# Mutating a nanobody against a Burkholderiaceae metallo-endopeptidase domain

The site posed a problem of mixed chemistry. It combined short stretches of helix with loops rich in serine, threonine, histidine and aspartate, and offered only scattered nonpolar side chains. A binder had to cover those nonpolar patches without burying polar groups that had no partner. The target was a lysine-specific metallo-endopeptidase domain-containing protein from Burkholderiaceae, possibly one domain of it, and the binder was a nanobody (VHH). All structures and binding effects described here came from computation, not measurement.

Target sequence: MGNQTTVAETTTNTIAGSQHFADVDLRPICENMTNPEFRAVFAKAQAKAIEKLDARVVSLQRWSQYEKDRVFKWFGRADEATRMHLLTGLTKVVKVVRSFNENNVVRTGSAADLATGCTPNPVGTDGEAAHVCAPDTATHTIAISARFCTMRPWTANADSHVSTIIHEATHFHDTMSSTDDQYTITRFLPEWGRSHPVLAINNADSIAGYVVDGD

Starting nanobody: QVQLQESGGGLVQAGSSLRLACAATGSISSIQQMGWYRQAPGKQRGMVAIILSTGFTLYADSVKGRFTISRDNAKNTVYLQMNSLKPEDTATYYCHAILYDESRYSRGAGHYWGQGTQVTVSS

Here is the predicted structure of the unmutated complex.
């Protein structure tokens, strides 16, 4: 019956010696590593995401010409409204990213993922690195998919574990409620943003790309 | 299936005000962005104003200070208050919305347009 094993016995107040068995989902989050190995990989990417988010928040607060140019590069606008949108949103995003732990970083299709209440994707959709349920402001659960497991940990100019964590955290209704109008961080994504500033301003990969971009 | 219904257009004199409304109906799970675009004869359709579900707003330079976008999330309705109307504001005004599709793994895939409402500003 898959990877389920009956493990922990619970002690109850009812009858001496009685035991309750709980099913534990032992399926790995990533097939190419153990869950402890995955937790170490995720924690490293999480720490880097927090570093990049904190730096961006500080830079948006200072609002130097360098930061105006960076915002214009990615979004095609560098006005006060755009600054405040990014500053307010990324401040909320970093709080959510800090909250990721073993209880809300889960496998796609696990009981914890299904409990978020969003409609499951059709079976066989393997191209996604992760997903979140945008209305899930109670747990902020992020579900890991197969692509995350083979993705590079970090880079400033392409998809990575770090940019995926940031991308997914922007989707929550209590962070940025971002959309997915243009996927994939490439050297062309900023150009797309300058031609489509109305879409780019809340496009998850444009926001993640802006955060992870080189100094 | 999402439908956008505009209302509030008409013919007015320069300096007047109008208020456009756009109600979203149908199979709506969540609206990420709503907005107004306009197209005058011989011109390309252009953004007038947008509002995100977070409350962030963005305006075209030509309308900033004169137009105000707002929304009522309970009614899934966006409004455009248009003050100090000029003949240059004459156009067909289109409501636009970006919504979740039904899959939680897909966001912003649904782009929806209204049929348009005419605003004509006479000098």
């Amino acid at each position: 019956m898959g990877n389920q094993t009956t493990v922990a016995e619970t002690t109850t107040n009812t009858i001496a010696g009685s035991q309750h068995f709980a099913d534990v989902d032992l399926r790995p989050i990533c097939e190419n590593m153990t869950n402890p190995e995955f937790r170490a990989v995720f924690a490293k990417a999480q720490a880097k995401a927090i570093e990049k988010l904190d730096a961006r928040v500080v830079s948006l607060q200072r609002w130097s010409q360098y930061e105006k140019d960076r915002v214009f590069k990615w979004f095609g606008r560098a006005d006060e409204a755009t600054r405040m949108h990014l500053l307010t949103g990324l401040t909320k995003v970093v709080k959510v990213v800090r909250s990721f732990n073993e209880n809300n970083v889960v496998r796609t299709g696990s009981a914890a993922d299904l409990a978020t209440g969003c409609t499951p994707n059709p079976v066989g959709t393997d191209g996604e690195a992760a997903h979140v349920c945008a209305p899930d402001t109670a747990t902020h659960t992020i579900a890991i998919s197969a692509r995350f497991c083979t993705m590079r940990p970090w880079t400033a100019n392409a998809d990575s574990h770090v940019s995926t964590i940031i991308h997914e955290a922007t989707h929550f209704h209590d962070t940025m409620s971002s959309t997915d109008d243009q996927y994939t961080i490439t050297r062309f994504l900023p150009e797309w943003g300058r031609s489509h500033p109305v879409l780019a301003i809340n496009n998850a990969d444009s926001i993640a790309g802006y955060v992870v971009d080189g100094d | 299936q999402v439908q956008l219904q505009e209302s509030g257009g008409g013919l007015v004199q320069a300096g007047s005000s109008l208020r456009l409304a756009c109600a979203a109906t149908g199979s709506i799970s969540s609206i990420q962005q709503m907005g107004w675009y306009r197209q005058a004869p011989g011109k390309q359709r252009g953004m007038v104003a947008i509002i995100l579900s977070t409350g962030f707003t963005l305006y075209a330079d030509s309308v900033k200070g004169r137009f105000t976008i707002s929304r009522d999330n309970a009614k899934n309705t966006v409004y455009l208050q248009m003050n100090s109307l000029k003949p240059e504001d004459t156009a067909t005004y289109y409501c636009h919305a970006i919504l979740y599709d039904e899959s939680r793994y897909s966001r912003g895939a649904g782009h929806y347009w209204g049929q348009g409402t005419q605003v004509t500003v006479s000098s």

Numbering runs sequentially along each chain and follows no antibody scheme. Every mutation was made in the binder, on the running best, which at first was the starting design.

## I50L and F56L

Both positions lay in CDR2. I50 rested on the target's V198, and F56 lay against the target's helical residues A81, T82, H85 and I201. The mutant was predicted to perform far worse than the running best. No reliable bound arrangement emerged. Leucine may have been too small to replace the flat aromatic ring, although the paired mutations could not be judged separately.

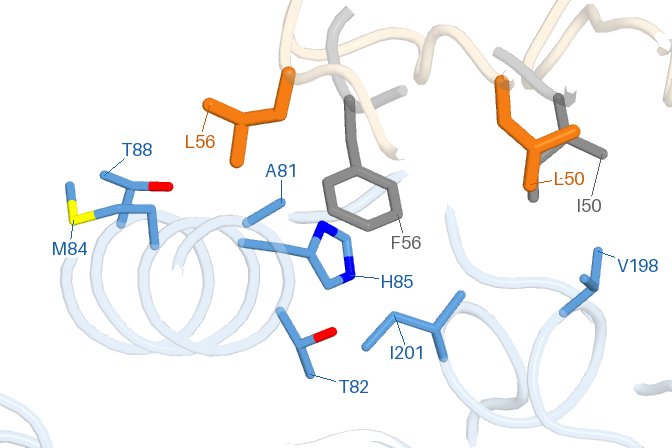
F56L and I50L are shown near the target's A81, H85, V198 and I201, with old side chains gray, new ones orange and target residues blue. In every panel, a dashed line is a polar contact in that particular model; the text counts only contacts that most of the models share.

## L58H

L58, in CDR2, leaned on the target's R77. The predicted effect of L58H on binding was strongly negative. This mutation alone left the nanobody without a credible placement. Leucine can shelter the hydrocarbon stem of an arginine, and a polar, rigid imidazole probably did so poorly.

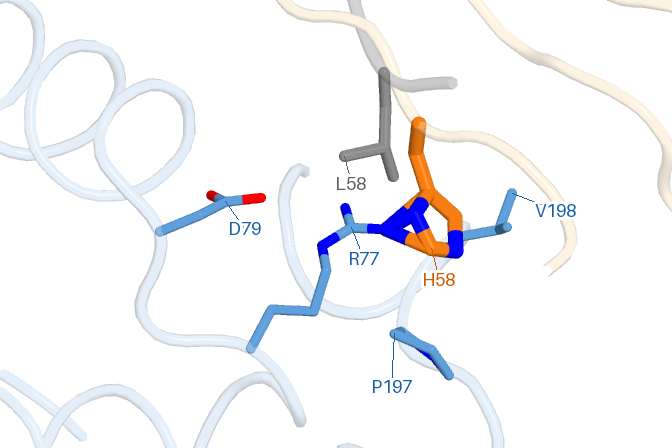
L58H is shown with the target's R77, D79, P197 and V198.

## L58I and Y100L

L58 met the target's R77, while Y100 in CDR3 only grazed the target's A134 and H171. With both mutations, engagement was expected to be impaired. I58 still reached R77, L100 settled on the target's T179, and F56 added the target's M84. However, binder residues L52, S53 and T54 lost their hold on the target's N202, S177 and M176, respectively. A shift of CDR2 may have cost more than the new contacts repaid.

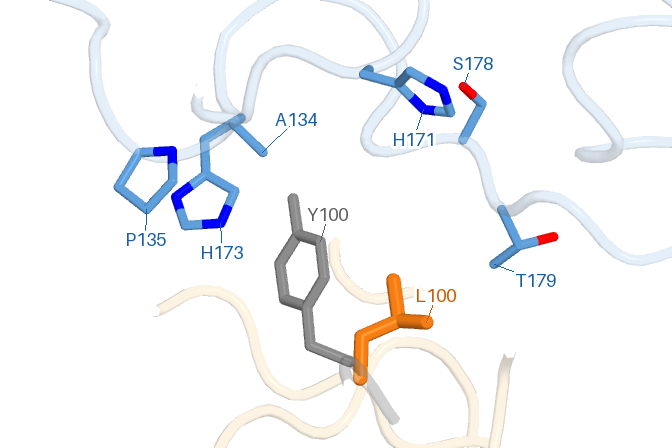
Y100L is shown with the target's A134, H171, H173 and T179.

## L52I and Y59L

In CDR2, L52 sat against the target's N202, and Y59 brushed the target's R77. The mutant was modelled as a much weaker binder than the running best. I52 and L59 kept the same partners, so the contacts did not explain the loss.

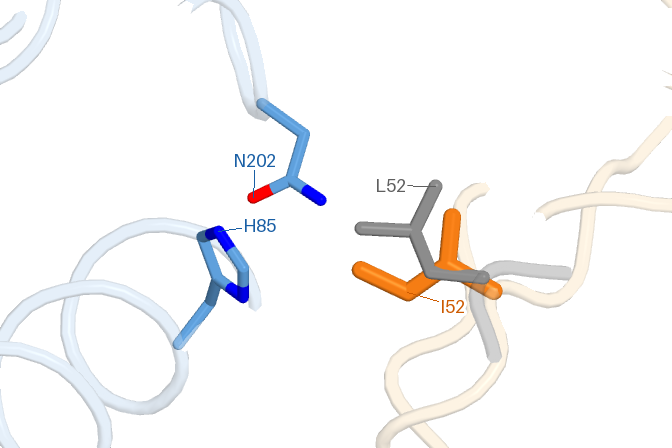
L52I is shown with the target's H85 and N202.

## Q33L and F56I

Q33, in CDR1, was at the fringe of the target's V198, and F56 covered the helical patch around the target's H85. Of the two designs, the running best was by far the better predicted binder. The mutant could not be placed with confidence. A second aliphatic replacement hinted that position 56 needed more than hydrophobicity, though Q33L may have contributed.

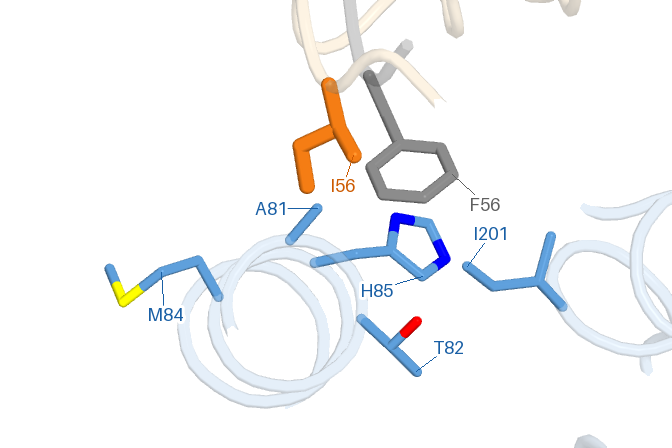
F56I is shown with the target's A81, T82, M84, H85 and I201.

## F56Q and I98L

F56 spanned the same patch, while I98 in CDR3 made glancing contact with the target's T179, D181 and L199. This mutant was computed to perform far worse than the running best. Its position on the target was again uncertain. Loss of the ring was the common thread among the F56 mutants and a plausible cause, but none tested it alone.

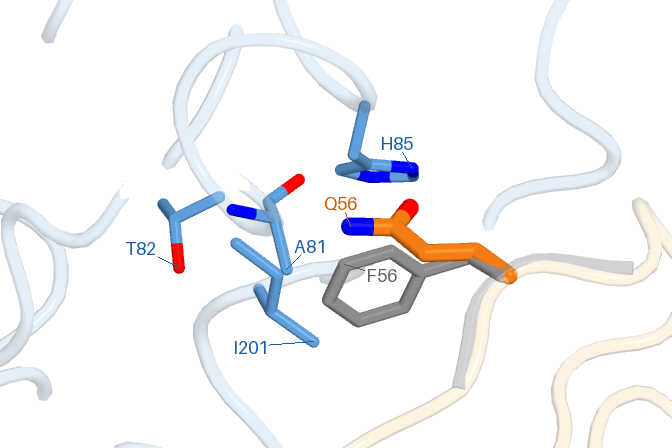
F56Q is shown near the target's A81, T82, H85 and I201, with the mutant laid onto the earlier design's pose.

## S30F and E102D

S30, in CDR1, scarcely reached the target's H173, and E102 in CDR3 had no lasting partner. The predicted effect on binding was positive, and the mutant became the running best. F30 lay against H173, while D102 hydrogen-bonded to that histidine and touched the target's P135. Elsewhere, the binder's Q32 bonded to the backbone of the target's S177, and its R107 met the target's D180. An aromatic ring and a short carboxylate both suit an imidazole, so either could have helped.

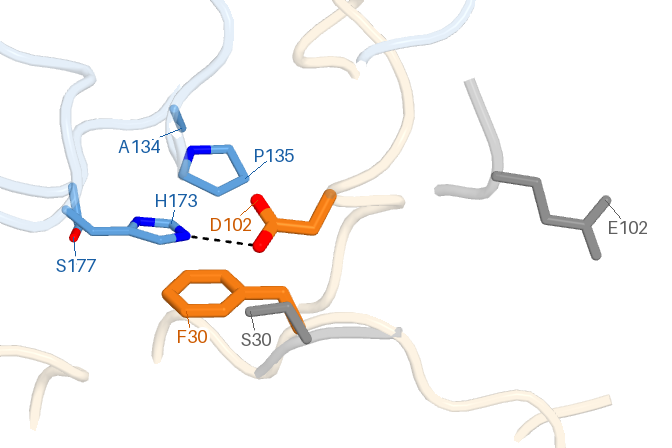
E102D and S30F are shown near the target's P135, H173 and S177, with the old binder laid onto the new pose.

## I50L and Y100W

I50 touched the target's V198, and Y100 now rested on the target's T179. These mutations were expected to impair engagement. L50 kept V198, and W100 spread across the target's C118, A134, P135 and H173. The binder's S106 gained a backbone hydrogen bond to the target's V132, but its Q32 lost T179. Broader contact did not mean a better fit, perhaps because the indole displaced its neighbours. L50's retained contact also made F56L the likelier cause of the earlier uncertain placement.

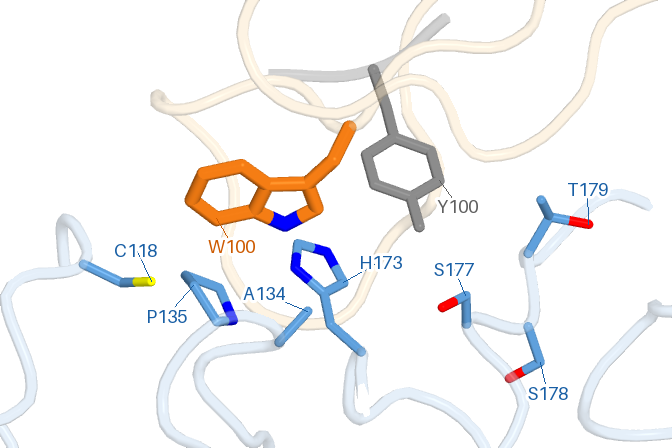
Y100W is shown with the target's C118, A134, P135, H173 and T179.

## D102G

D102 contacted the target's P135 and hydrogen-bonded to its H173. The glycine mutant was predicted to be neither stronger nor weaker, so D102 stayed. G102 only skimmed the target's C118, while the binder's Y100 moved onto the target's A134 and P135. The aspartate's hydrogen bond thus appeared dispensable, possibly because the tyrosine compensated. This pointed toward F30 as the source of the earlier gain without proving it.

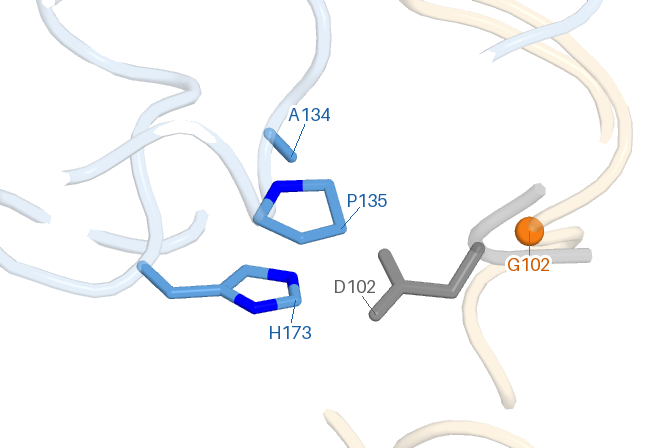
D102G is shown with the target's A134, P135 and H173.

## S103Y

S103, in CDR3, formed a backbone-to-backbone hydrogen bond with the target's T119. Neither design emerged as the better predicted binder, and serine was kept. Y103 lay against T119, but the binder's Q32 lost its bond to the target's S177 backbone, and its R107 left the target's D180. Gains and losses may have cancelled.

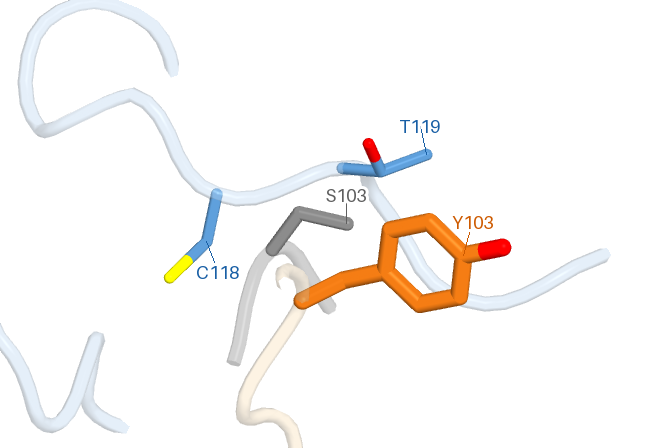
S103Y is shown with the target's C118 and T119.

## F30L and Y100K

F30 sat against the target's H173, and Y100 against the target's T179. The mutant was predicted to perform far worse than the running best. L30 only brushed H173 and its surroundings, K100 found no stable partner, and the binder's R107 lost the target's D180. Either the missing ring at 30 or an unpaired charge at 100 could have been responsible.

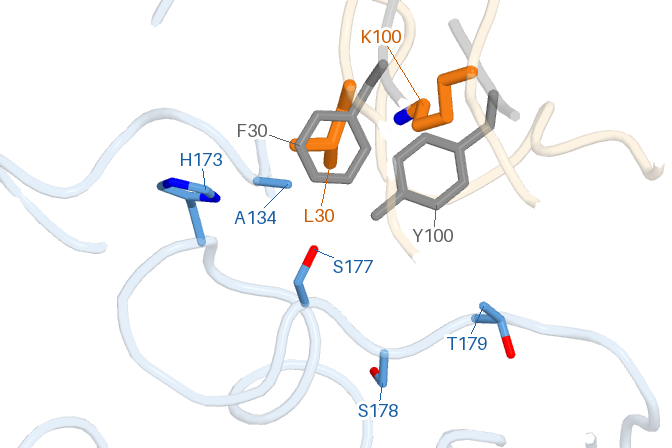
F30L and Y100K are shown with the target's A134, H173, S177 and T179.

## F30D and S106G

F30 covered the target's H173, while S106 in CDR3 lightly touched the target's N121. The computed effect on binding was strongly negative. D30 hydrogen-bonded to H173, but G106 had no steady partner, and the Q32 backbone bond to the target's S177 and the R107 contact with the target's D180 disappeared. A hydrogen bond seemed a poor substitute for the ring, though glycine may also have loosened CDR3.

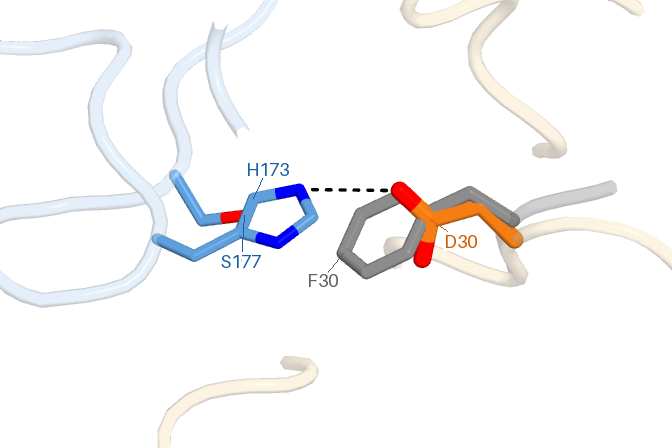
F30D is shown with the target's H173 and S177.

## G108K

G108, in CDR3, made no persistent contact with the target. Lysine was expected to enhance engagement, and this mutant became the running best. K108 only grazed the target's D180 and Y183, but the binder's F30, Y105 and R107 gained contacts with the target's S177, N121 and A134, respectively. Replacing glycine may have steadied the loop, and positive charge plausibly suited the nearby aspartates, although no salt bridge appeared.

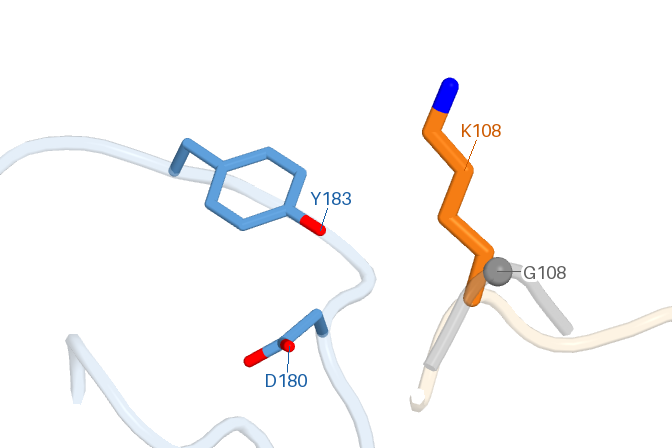
G108K is shown with the target's D180 and Y183.

## Y100T and R104T

Y100 lay against the target's H173 and T179. R104, also in CDR3, touched the target's T119 and hydrogen-bonded to its P120 backbone. The mutant was modelled as the stronger binder and became the running best. Both threonines made only faint contact, and the binder's H111 lost its bond to the target's D181. Meanwhile, the binder's S103 added a hydrogen bond to T119, and its T54 met the target's M176. Smaller side chains may have let CDR3 seat more comfortably, but neither mutation was tested alone.

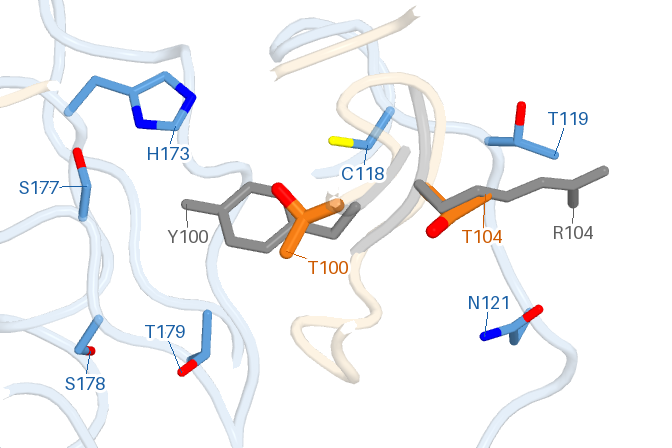
Y100T and R104T are shown with the target's C118, T119, H173 and T179.

## S103D

S103 held the target's T119 through backbone hydrogen bonds. Prediction favored neither design, so serine remained. D103 kept those bonds, as expected for an interaction made by the main chain. The binder's K108 left the target's Y183, while its K64 moved away from the like-charged target residue R77, possibly offsetting that loss.

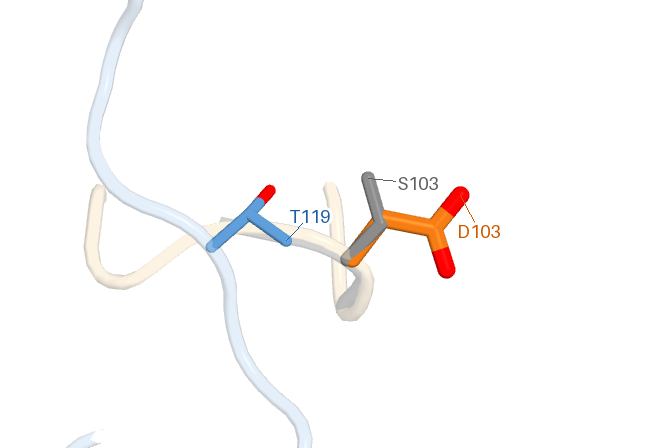
S103D is shown with the target's T119.

## Q33A

Q33 made only marginal contact with the target's V198. The alanine mutant was predicted to perform on par with the running best and was not carried forward. A33 had no steady target contact, suggesting that the glutamine had contributed little.

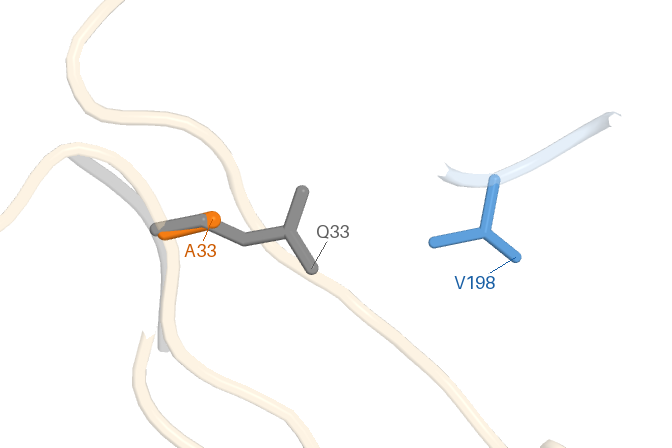
Q33A is shown with the target's V198.

## The final design

The best design overall carried S30F, Y100T, E102D, R104T and G108K. It was predicted to bind far better than the start, with a confidently modelled interface.

Final nanobody: QVQLQESGGGLVQAGSSLRLACAATGSISFIQQMGWYRQAPGKQRGMVAIILSTGFTLYADSVKGRFTISRDNAKNTVYLQMNSLKPEDTATYYCHAILTDDSTYSRKAGHYWGQGTQVTVSS

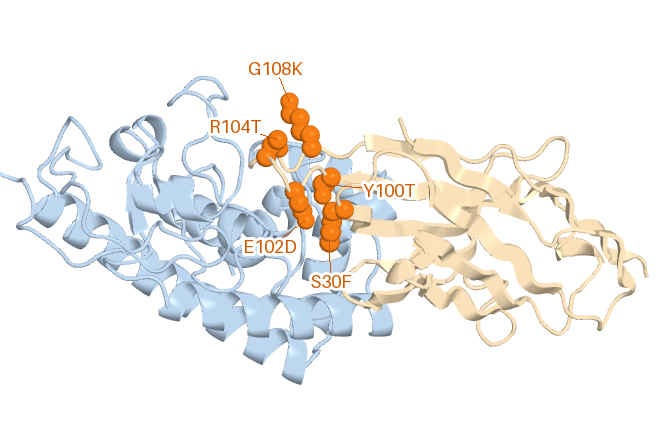
The final complex is shown with the target pale blue, the binder pale orange and the side chains that differ from the start as orange spheres.

## What the target wants from a binder

On the helical side, the predictions favored keeping the binder's nonpolar surface: F56 against the target's A81, H85 and I201, M47 and I50 on its V198, L52 on its N202, and L58 on its R77. Every mutant that altered CDR2 fared worse, even with conservative substitutions, though only L58H was tested alone.

On the loop side, they favored an aromatic ring at binder position 30 against the target's H173, with Q32 bonding to the target's S177 backbone. In CDR3, the binder's S103 backbone paired with the target's T119, Y105 hydrogen-bonded to the target's D113 and covered the adjacent loops, and R107 lay along the target's T179 and D180. Neither Y105 nor R107 was mutated, so their importance rested on modelled contacts. Lysine was favored over glycine at 108, as were small threonines at 100 and 104 taken together. Positions 33, 102 and 103 tolerated the single mutations tried on them in neutral mutants.

The predictions argued against histidine at 58 and, less certainly, against removing the rings at 30 and 56 or placing leucine, tryptophan or lysine at 100. Extra contacts alone were an unreliable guide to predicted binding.